# Fitting a nanobody to a helical face of YgiN

This site on the quinol monooxygenase YgiN from Novosphingobium posed a mixed chemical problem. Its helices carried exposed aspartates, which are costly to strip of water, close to a nonpolar stretch of leucines and prolines. A nanobody had to accommodate both. All structures and binding effects described here were computed by a prediction model, not measured at the bench.

Target sequence: MQITAIVRLEVKPESMDAISATMREAIDVASAKPDCAMIDVTLAANDDPVMYLYEKWSSQDALDAHVASDFMQDLLGKLPGWLTAPPQVTIARTLQNEPVEG

Starting nanobody: QVQLQESGGGTVQPGGSLKLSCSAAPEITSSIYSMGWFRQAPGQEREFVAGISWRRGKTYYADSVKGRFTISRDNAMNAVYLQMNSVKAEDTAVYYCAAVLNKYGVLWPEEIDYWGQGTQVTVSS

Predicted complex (target, then binder):
Amino acid sequence: MQITAIVRLEVKPESMDAISATMREAIDVASAKPDCAMIDVTLAANDDPVMYLYEKWSSQDALDAHVASDFMQDLLGKLPGWLTAPPQVTIARTLQNEPVEG
Amino acid sequence: QVQLQESGGGTVQPGGSLKLSCSAAPEITSSIYSMGWFRQAPGQEREFVAGISWRRGKTYYADSVKGRFTISRDNAMNAVYLQMNSVKAEDTAVYYCAAVLNKYGVLWPEEIDYWGQGTQVTVSS
């Protein structure tokens, strides 16, 4: 079952360049995995130091494995120094169109 | 039940050294993703001091302690240590061991699964 991870990060303004560089690496790492259907890392449209991630994974197990990886665990370890609030993470499933007629 | 137990606190002169230890109960050690140290001075919130990722042993430090404190671990004993060197009066606080058992969690107070009971460090001349 495909799932979506939606992440909101409140970033210390002085850390925006550092977290952005790491997030560009995160895009490369996640995109290289067949189980990652997409990853999009965005900034708030205004000048607020807020970052939004939108990721689609082929399954919860695939996302769990990615998060448990050395790269992601190292990234999570850096976040307390970069953020002004804990990460906000939402896991959602793709709304499915079920066949209603043969 | 106590899942994390700190030791090693005490009084130390400015410029001195002190080593803190924290042991994790065996029943949680296979579930740890990271551990770290926080501290709380009177009238302040708990603040991050140092952290270590469990599997790779990668270390992270608050700017105020970088270059003076070293976090390490001994996986065979399920313990983490905080070597505090060149201590300053501003390091006076209760130091808390913390563990994150969720692969999605970070070393942030609201995300901590287990806290130790705290050990006092007092820097006085």

Numbering runs sequentially along each chain rather than following an antibody scheme. Each variant was built on, and compared with, the best design so far, called the template. All edits were in the nanobody.

## CDR1 and CDR2 at the acidic patch

Arg56→Phe was far inferior to the starting design by the score. In CDR2, Arg56 had rested against the target's Asp70 and formed a salt bridge with it, and the variant could not be placed with confidence. This particular template may have depended on that charge pair to hold its position.

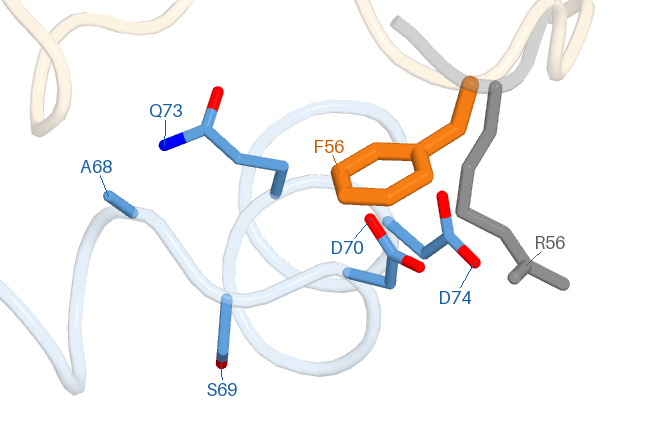
Arg56→Phe laid onto the earlier pose near target Asp70, Gln73 and Asp74, with the old side chain gray, the new one orange and target residues blue. These views use one predicted model apiece and draw its polar contacts as dashes; the text goes by what most predictions agree on, which may be fewer bonds.

Lys58→Trp/Tyr104→Ser was expected to be a much weaker binder. Lys58 had lain against target Asp74, while Tyr104 in CDR3 had hydrogen-bonded to target Gln60 and Asp64 and covered Leu63 and Val67. No reliable pose emerged. Serine is probably too short for tyrosine's job, but either edit could have been responsible.

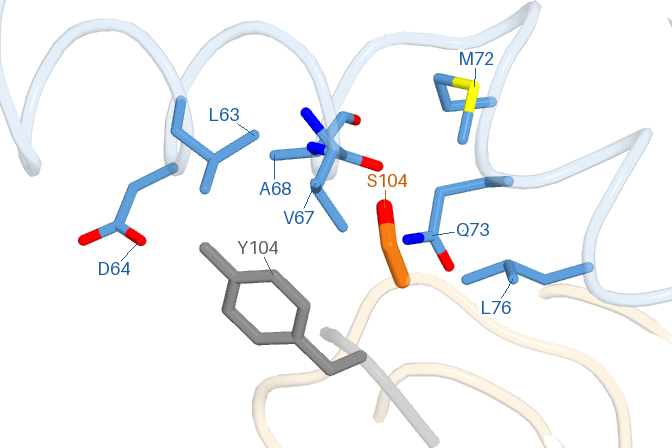
Tyr104→Ser laid onto the earlier pose near target Leu63, Asp64 and Val67.

Ser34→Phe proved far superior by the score and became the template. The CDR1 serine had made no steady contact, whereas the ring reached target Leu76 and Gly77. Glycine leaves a helix surface open to a flat side chain, so phenylalanine plausibly filled unused space. The gain came even though the nanobody's Tyr60 lost its hydrogen bond to the backbone of target Asp74.

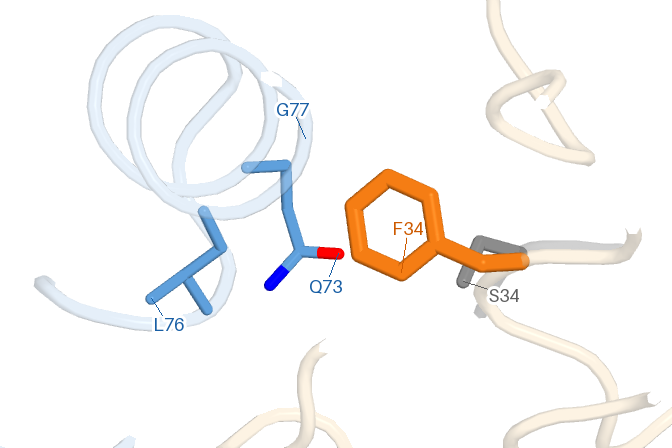
Ser34→Phe beside target Gln73, Leu76 and Gly77.

## CDR3 and the nonpolar stretch

With Leu107→Arg, the prediction was for a much weaker binder. Leu107 had only grazed target Pro80, yet the arginine variant had no dependable pose. So light a contact did not explain the result, though a charge may have been unwelcome near this nonpolar surface, or leucine may have supported the loop's shape.

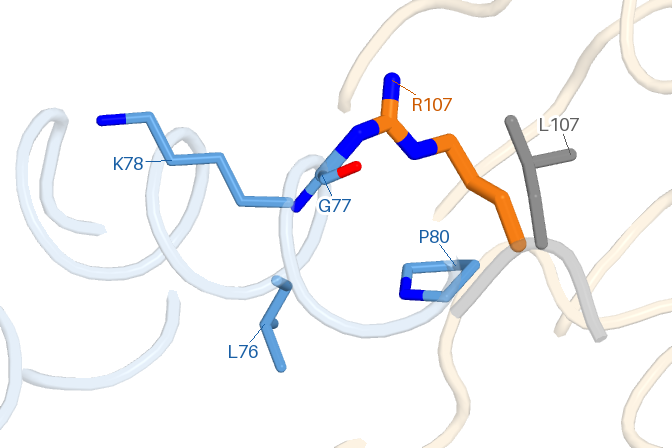
Leu107→Arg near target Leu76, Gly77, Lys78 and Pro80.

Phe34→Lys/Trp108→Ile scored as far inferior. Phe34 had covered target Leu76 and Gly77, and Trp108 had spread across target Pro80, Leu83, Thr84, Ala85 and Pro86. The model could no longer settle on a complex. A charge at one nonpolar contact and a short, branched side chain at the other could each have done harm.

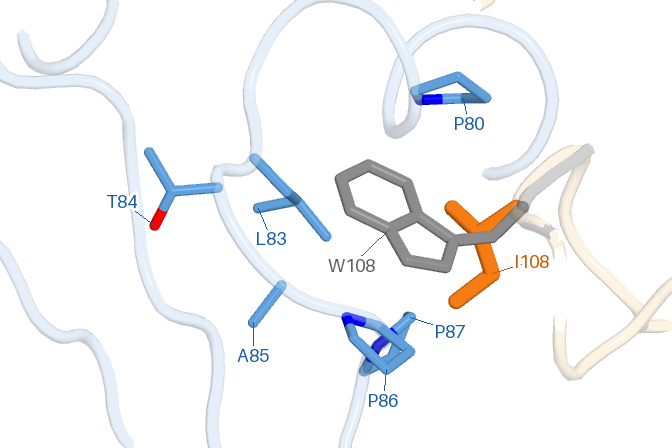
Trp108→Ile laid onto the earlier pose near target Pro80 and Leu83 through Pro87.

Tyr104→Met/Leu107→Val also came out as a much weaker predicted binder, with its placement uncertain. Methionine kept some nonpolar bulk but lacked the hydroxyl that had linked Tyr104 to target Gln60 and Asp64. That was a plausible cost, although it could not be separated from shortening the side chain near target Pro80.

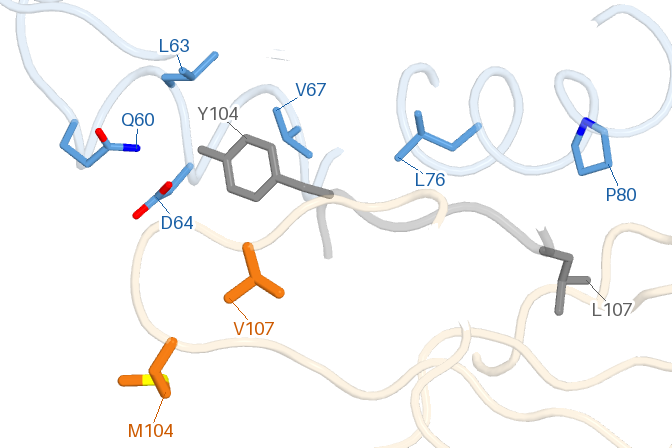
Tyr104→Met/Leu107→Val laid onto the earlier pose near target Gln60, Leu63, Asp64, Val67 and Pro80.

## The helix around target Gln73

Tyr60→Ser was inferior by the score. This CDR2 tyrosine had hydrogen-bonded to target Asp74 and leaned on Gly77 and Lys78, while serine managed only a hydrogen bond to the Gly77 backbone. Phe34 picked up target Gln73, but the nanobody's Asp63 came near the like-charged target Glu14. A hydroxyl apparently could not substitute for the ring's reach and surface.

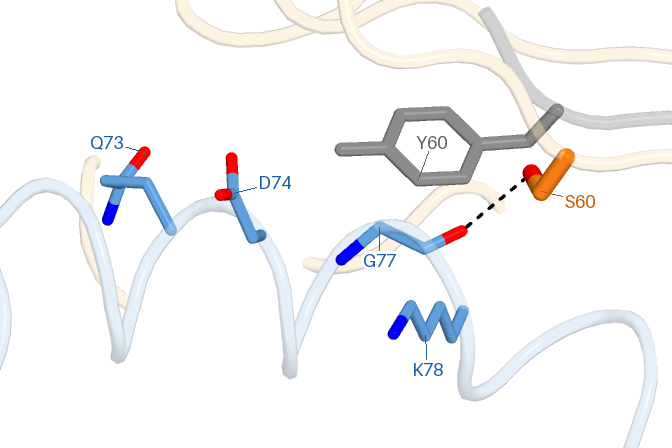
Tyr60→Ser beside target Asp74, Gly77 and Lys78.

Arg56→Phe, now made alongside Phe34, was expected to be a stronger binder and was carried forward. Arginine's salt bridges to target Asp70 and Asp74 gave way to a ring lying against Ser69, Asp70 and Gln73, and Phe34 also gained contact with target Gln73. The same edit had fared badly with Ser34, so its value depended on position 34. Perhaps Phe34 steadied the complex enough for packing to replace exposed charge pairs.

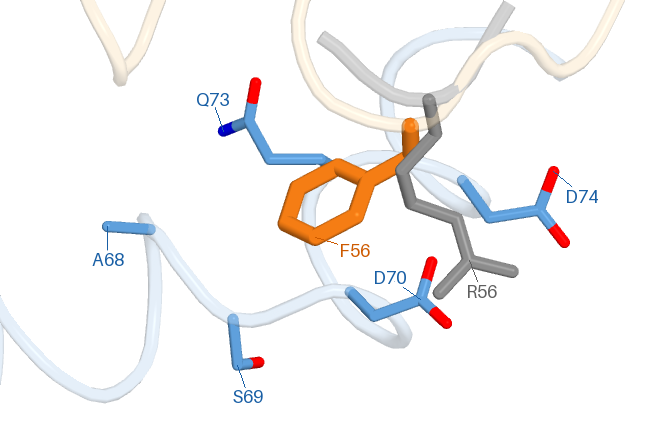
Arg56→Phe beside target Ser69, Asp70, Gln73 and Asp74.

Tyr33→His left the design far inferior by the score. Both side chains only brushed target Gln73, but that residue lost its contact with Phe34 and its hydrogen bond to the backbone of the nanobody's Lys103. The effect seemed indirect, suggesting that Tyr33 helped position the surrounding loops.

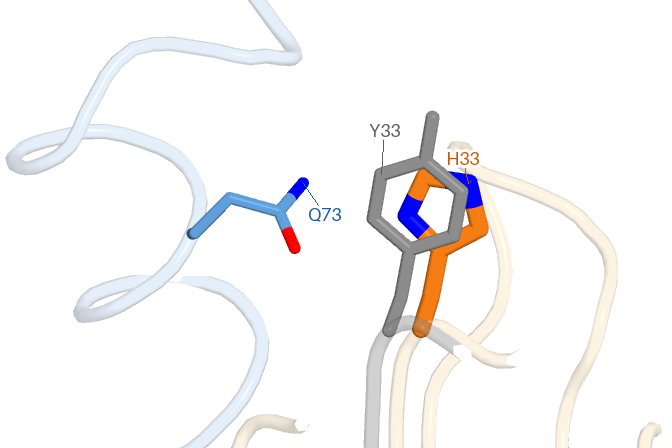
Tyr33→His near target Gln73.

For Phe34→Tyr/Tyr60→Ala, the expectation was a much weaker binder, and no trustworthy pose was found. Phe34 had sat against target Gln73, Leu76 and Gly77, where an added hydroxyl might have been hard to accommodate. Alanine meanwhile removed the side chain that had spanned target Asp74, Gly77 and Lys78. The pairing left tyrosine's own effect at position 34 unknown.

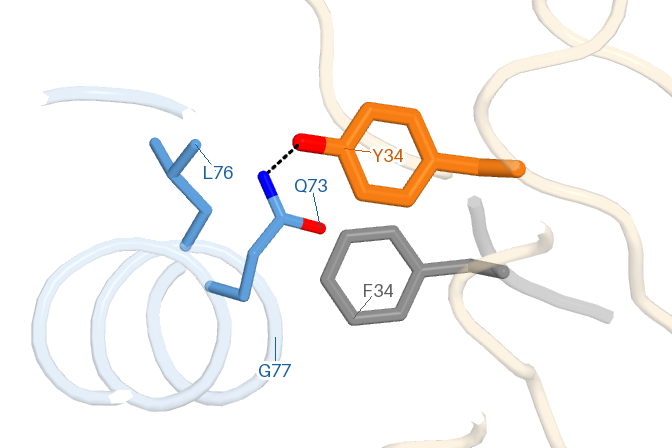
Phe34→Tyr beside target Gln73, Leu76 and Gly77.

## CDR3 from target Leu63 to Pro87

The score rated Tyr104→Val/Leu107→Ile far inferior to the template. Valine offered neither the hydrogen bonds to target Gln60 and Asp64 nor a ring to lay over Leu63 and Val67, and the binding position became unresolved. This fitted a need for tyrosine, but even the mild isoleucine edit near target Pro80 could have contributed.

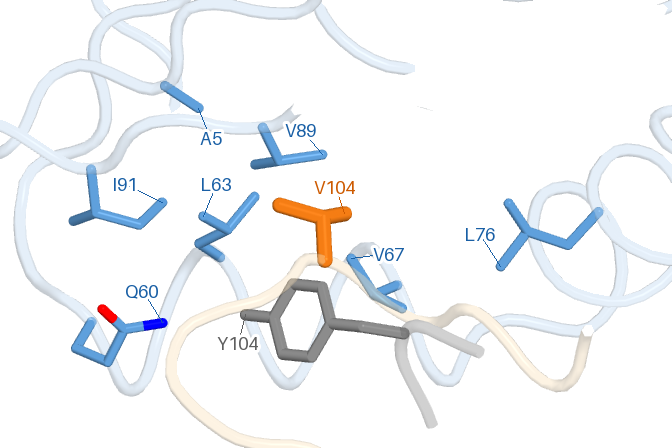
Tyr104→Val near target Gln60, Leu63, Val67 and Leu76.

Val106→Tyr gave a much weaker predicted binder. Valine had nestled among target Leu76, Leu79, Pro80 and Pro87, and with tyrosine the model found no convincing arrangement. A large ring with a polar tip probably did not fit this compact, nonpolar spot.

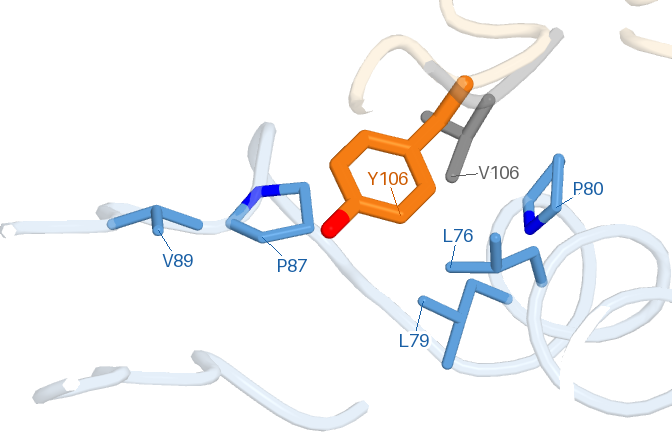
Val106→Tyr among target Leu76, Leu79, Pro80 and Pro87.

Trp108→Met/Glu111→Gln was superior by the score and became the template. Methionine kept tryptophan's contacts with target Pro80, Leu83, Ala85 and Pro86, giving up Thr84. Glu111 had skimmed target Pro86 and Pro87, whereas glutamine settled against Pro86, as did the nanobody's Glu110. A flexible side chain and less charge may both have suited this proline-rich loop, but neither edit was tested alone.

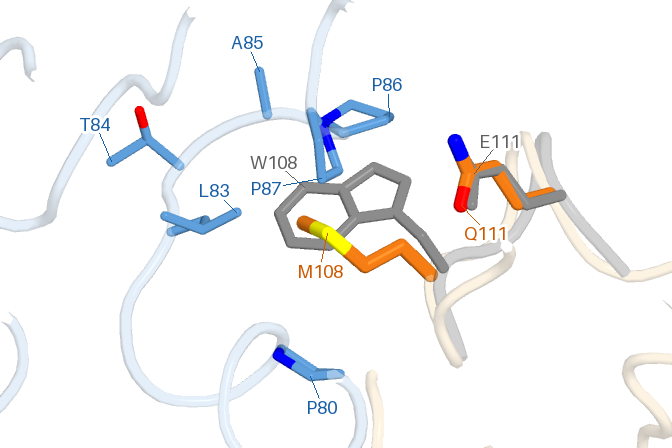
Trp108→Met/Glu111→Gln beside target Pro80, Leu83, Ala85 and Pro86.

## CDR2 around target Asp70 and Asp74

Tyr60→Asn/Val106→Leu was expected to be a much weaker binder. Asparagine still touched target Gly77 and Lys78 but lost Asp74, and leucine met the same target residues as valine: Leu76, Leu79 and Pro87. Elsewhere, Lys58 lost a salt bridge to target Asp74 and Tyr104 came away from target Leu63. The contacts pointed toward position 60, although leucine's extra bulk might also have shifted CDR3.

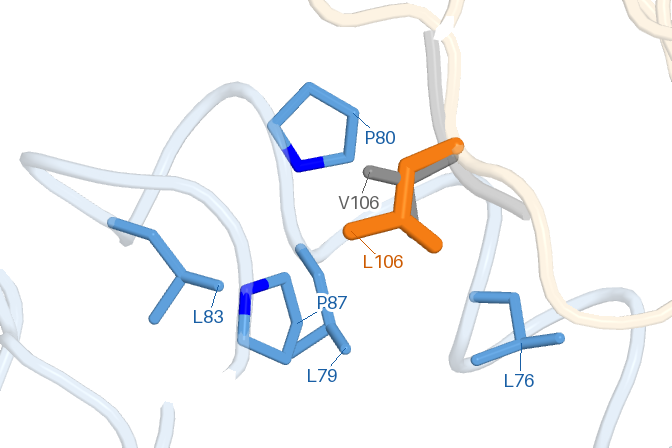
Val106→Leu among target Leu76, Leu79 and Pro87.

Tyr60→Leu ranked far inferior by the score. Leucine retained only target Gly77, losing the Asp74 hydrogen bond and the Lys78 contact. Lys103 gained a salt bridge to target Asp64 and Tyr104 reached target Val89, but Phe34, Phe56 and Lys58 parted from target Gln73, Ser69 and Asp70, respectively. Nonpolar bulk alone seemed unable to hold this side of the interface in place.

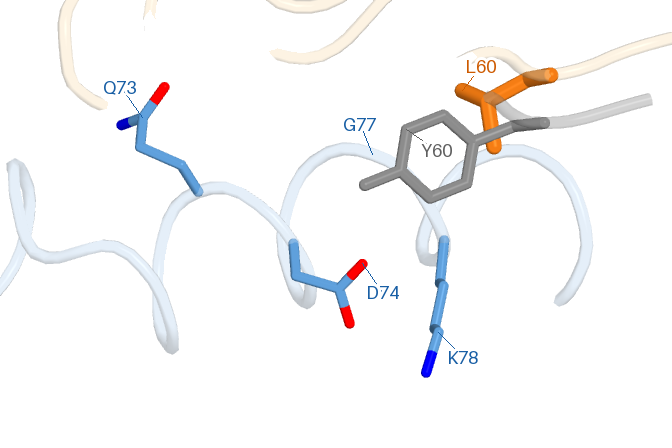
Tyr60→Leu beside target Asp74, Gly77 and Lys78.

Phe56→Leu was about level by the score, so the template kept phenylalanine. Leucine held on to target Asp70 and Gln73 and exchanged Ser69 for Asp74. Phe34 lost target Gln73, Lys58 its salt bridge to target Asp70, and Lys103 its packing against target Asp64, all without evident net cost. An aromatic ring therefore appeared optional here.

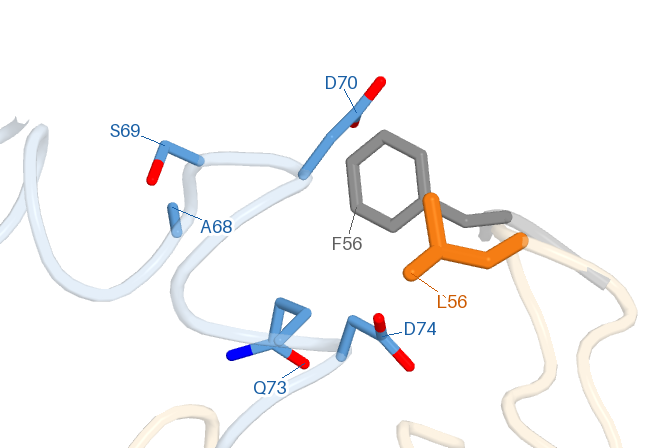
Phe56→Leu beside target Ser69, Asp70, Gln73 and Asp74.

## What this target wants from a binder

The best design overall carried Ser34→Phe/Arg56→Phe/Trp108→Met/Glu111→Gln. It had a confidently modelled interface and was expected to be a much stronger binder than the start.

Final nanobody: QVQLQESGGGTVQPGGSLKLSCSAAPEITSSIYFMGWFRQAPGQEREFVAGISWRFGKTYYADSVKGRFTISRDNAMNAVYLQMNSVKAEDTAVYYCAAVLNKYGVLMPEQIDYWGQGTQVTVSS

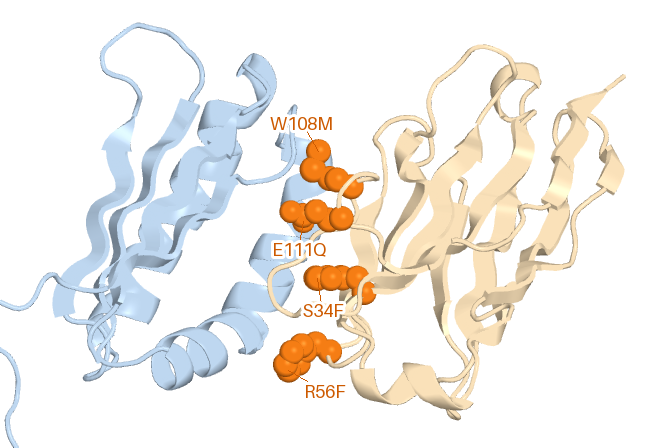
The whole final complex, with the target pale blue, the nanobody pale orange and side chains that differ from the start as orange spheres.

The predictions favored phenylalanine at nanobody position 34, covering target Gln73, Leu76 and Gly77. With that in place, position 56 did well with phenylalanine or leucine. The target's aspartates still had polar partners: Lys58 paired with Asp70 and Asp74, Tyr60 hydrogen-bonded to Asp74, and Tyr104 to Asp64 and Gln60. Both tyrosines combined packing with hydrogen bonding, though Tyr104 was only ever replaced alongside another edit. Lys103 added packing and a backbone hydrogen bond to target Gln73.

Along the nonpolar stretch, the predictions favored compact Val106 against target Leu76, Leu79 and Pro87, and the combination of Met108 and neutral Gln111 near target Pro86. They argued against trading Tyr60 for a smaller side chain, putting tyrosine at 106 or arginine at 107, and replacing Tyr33 with histidine. Even nanobody residues that hardly met the target were not safe to treat as free positions.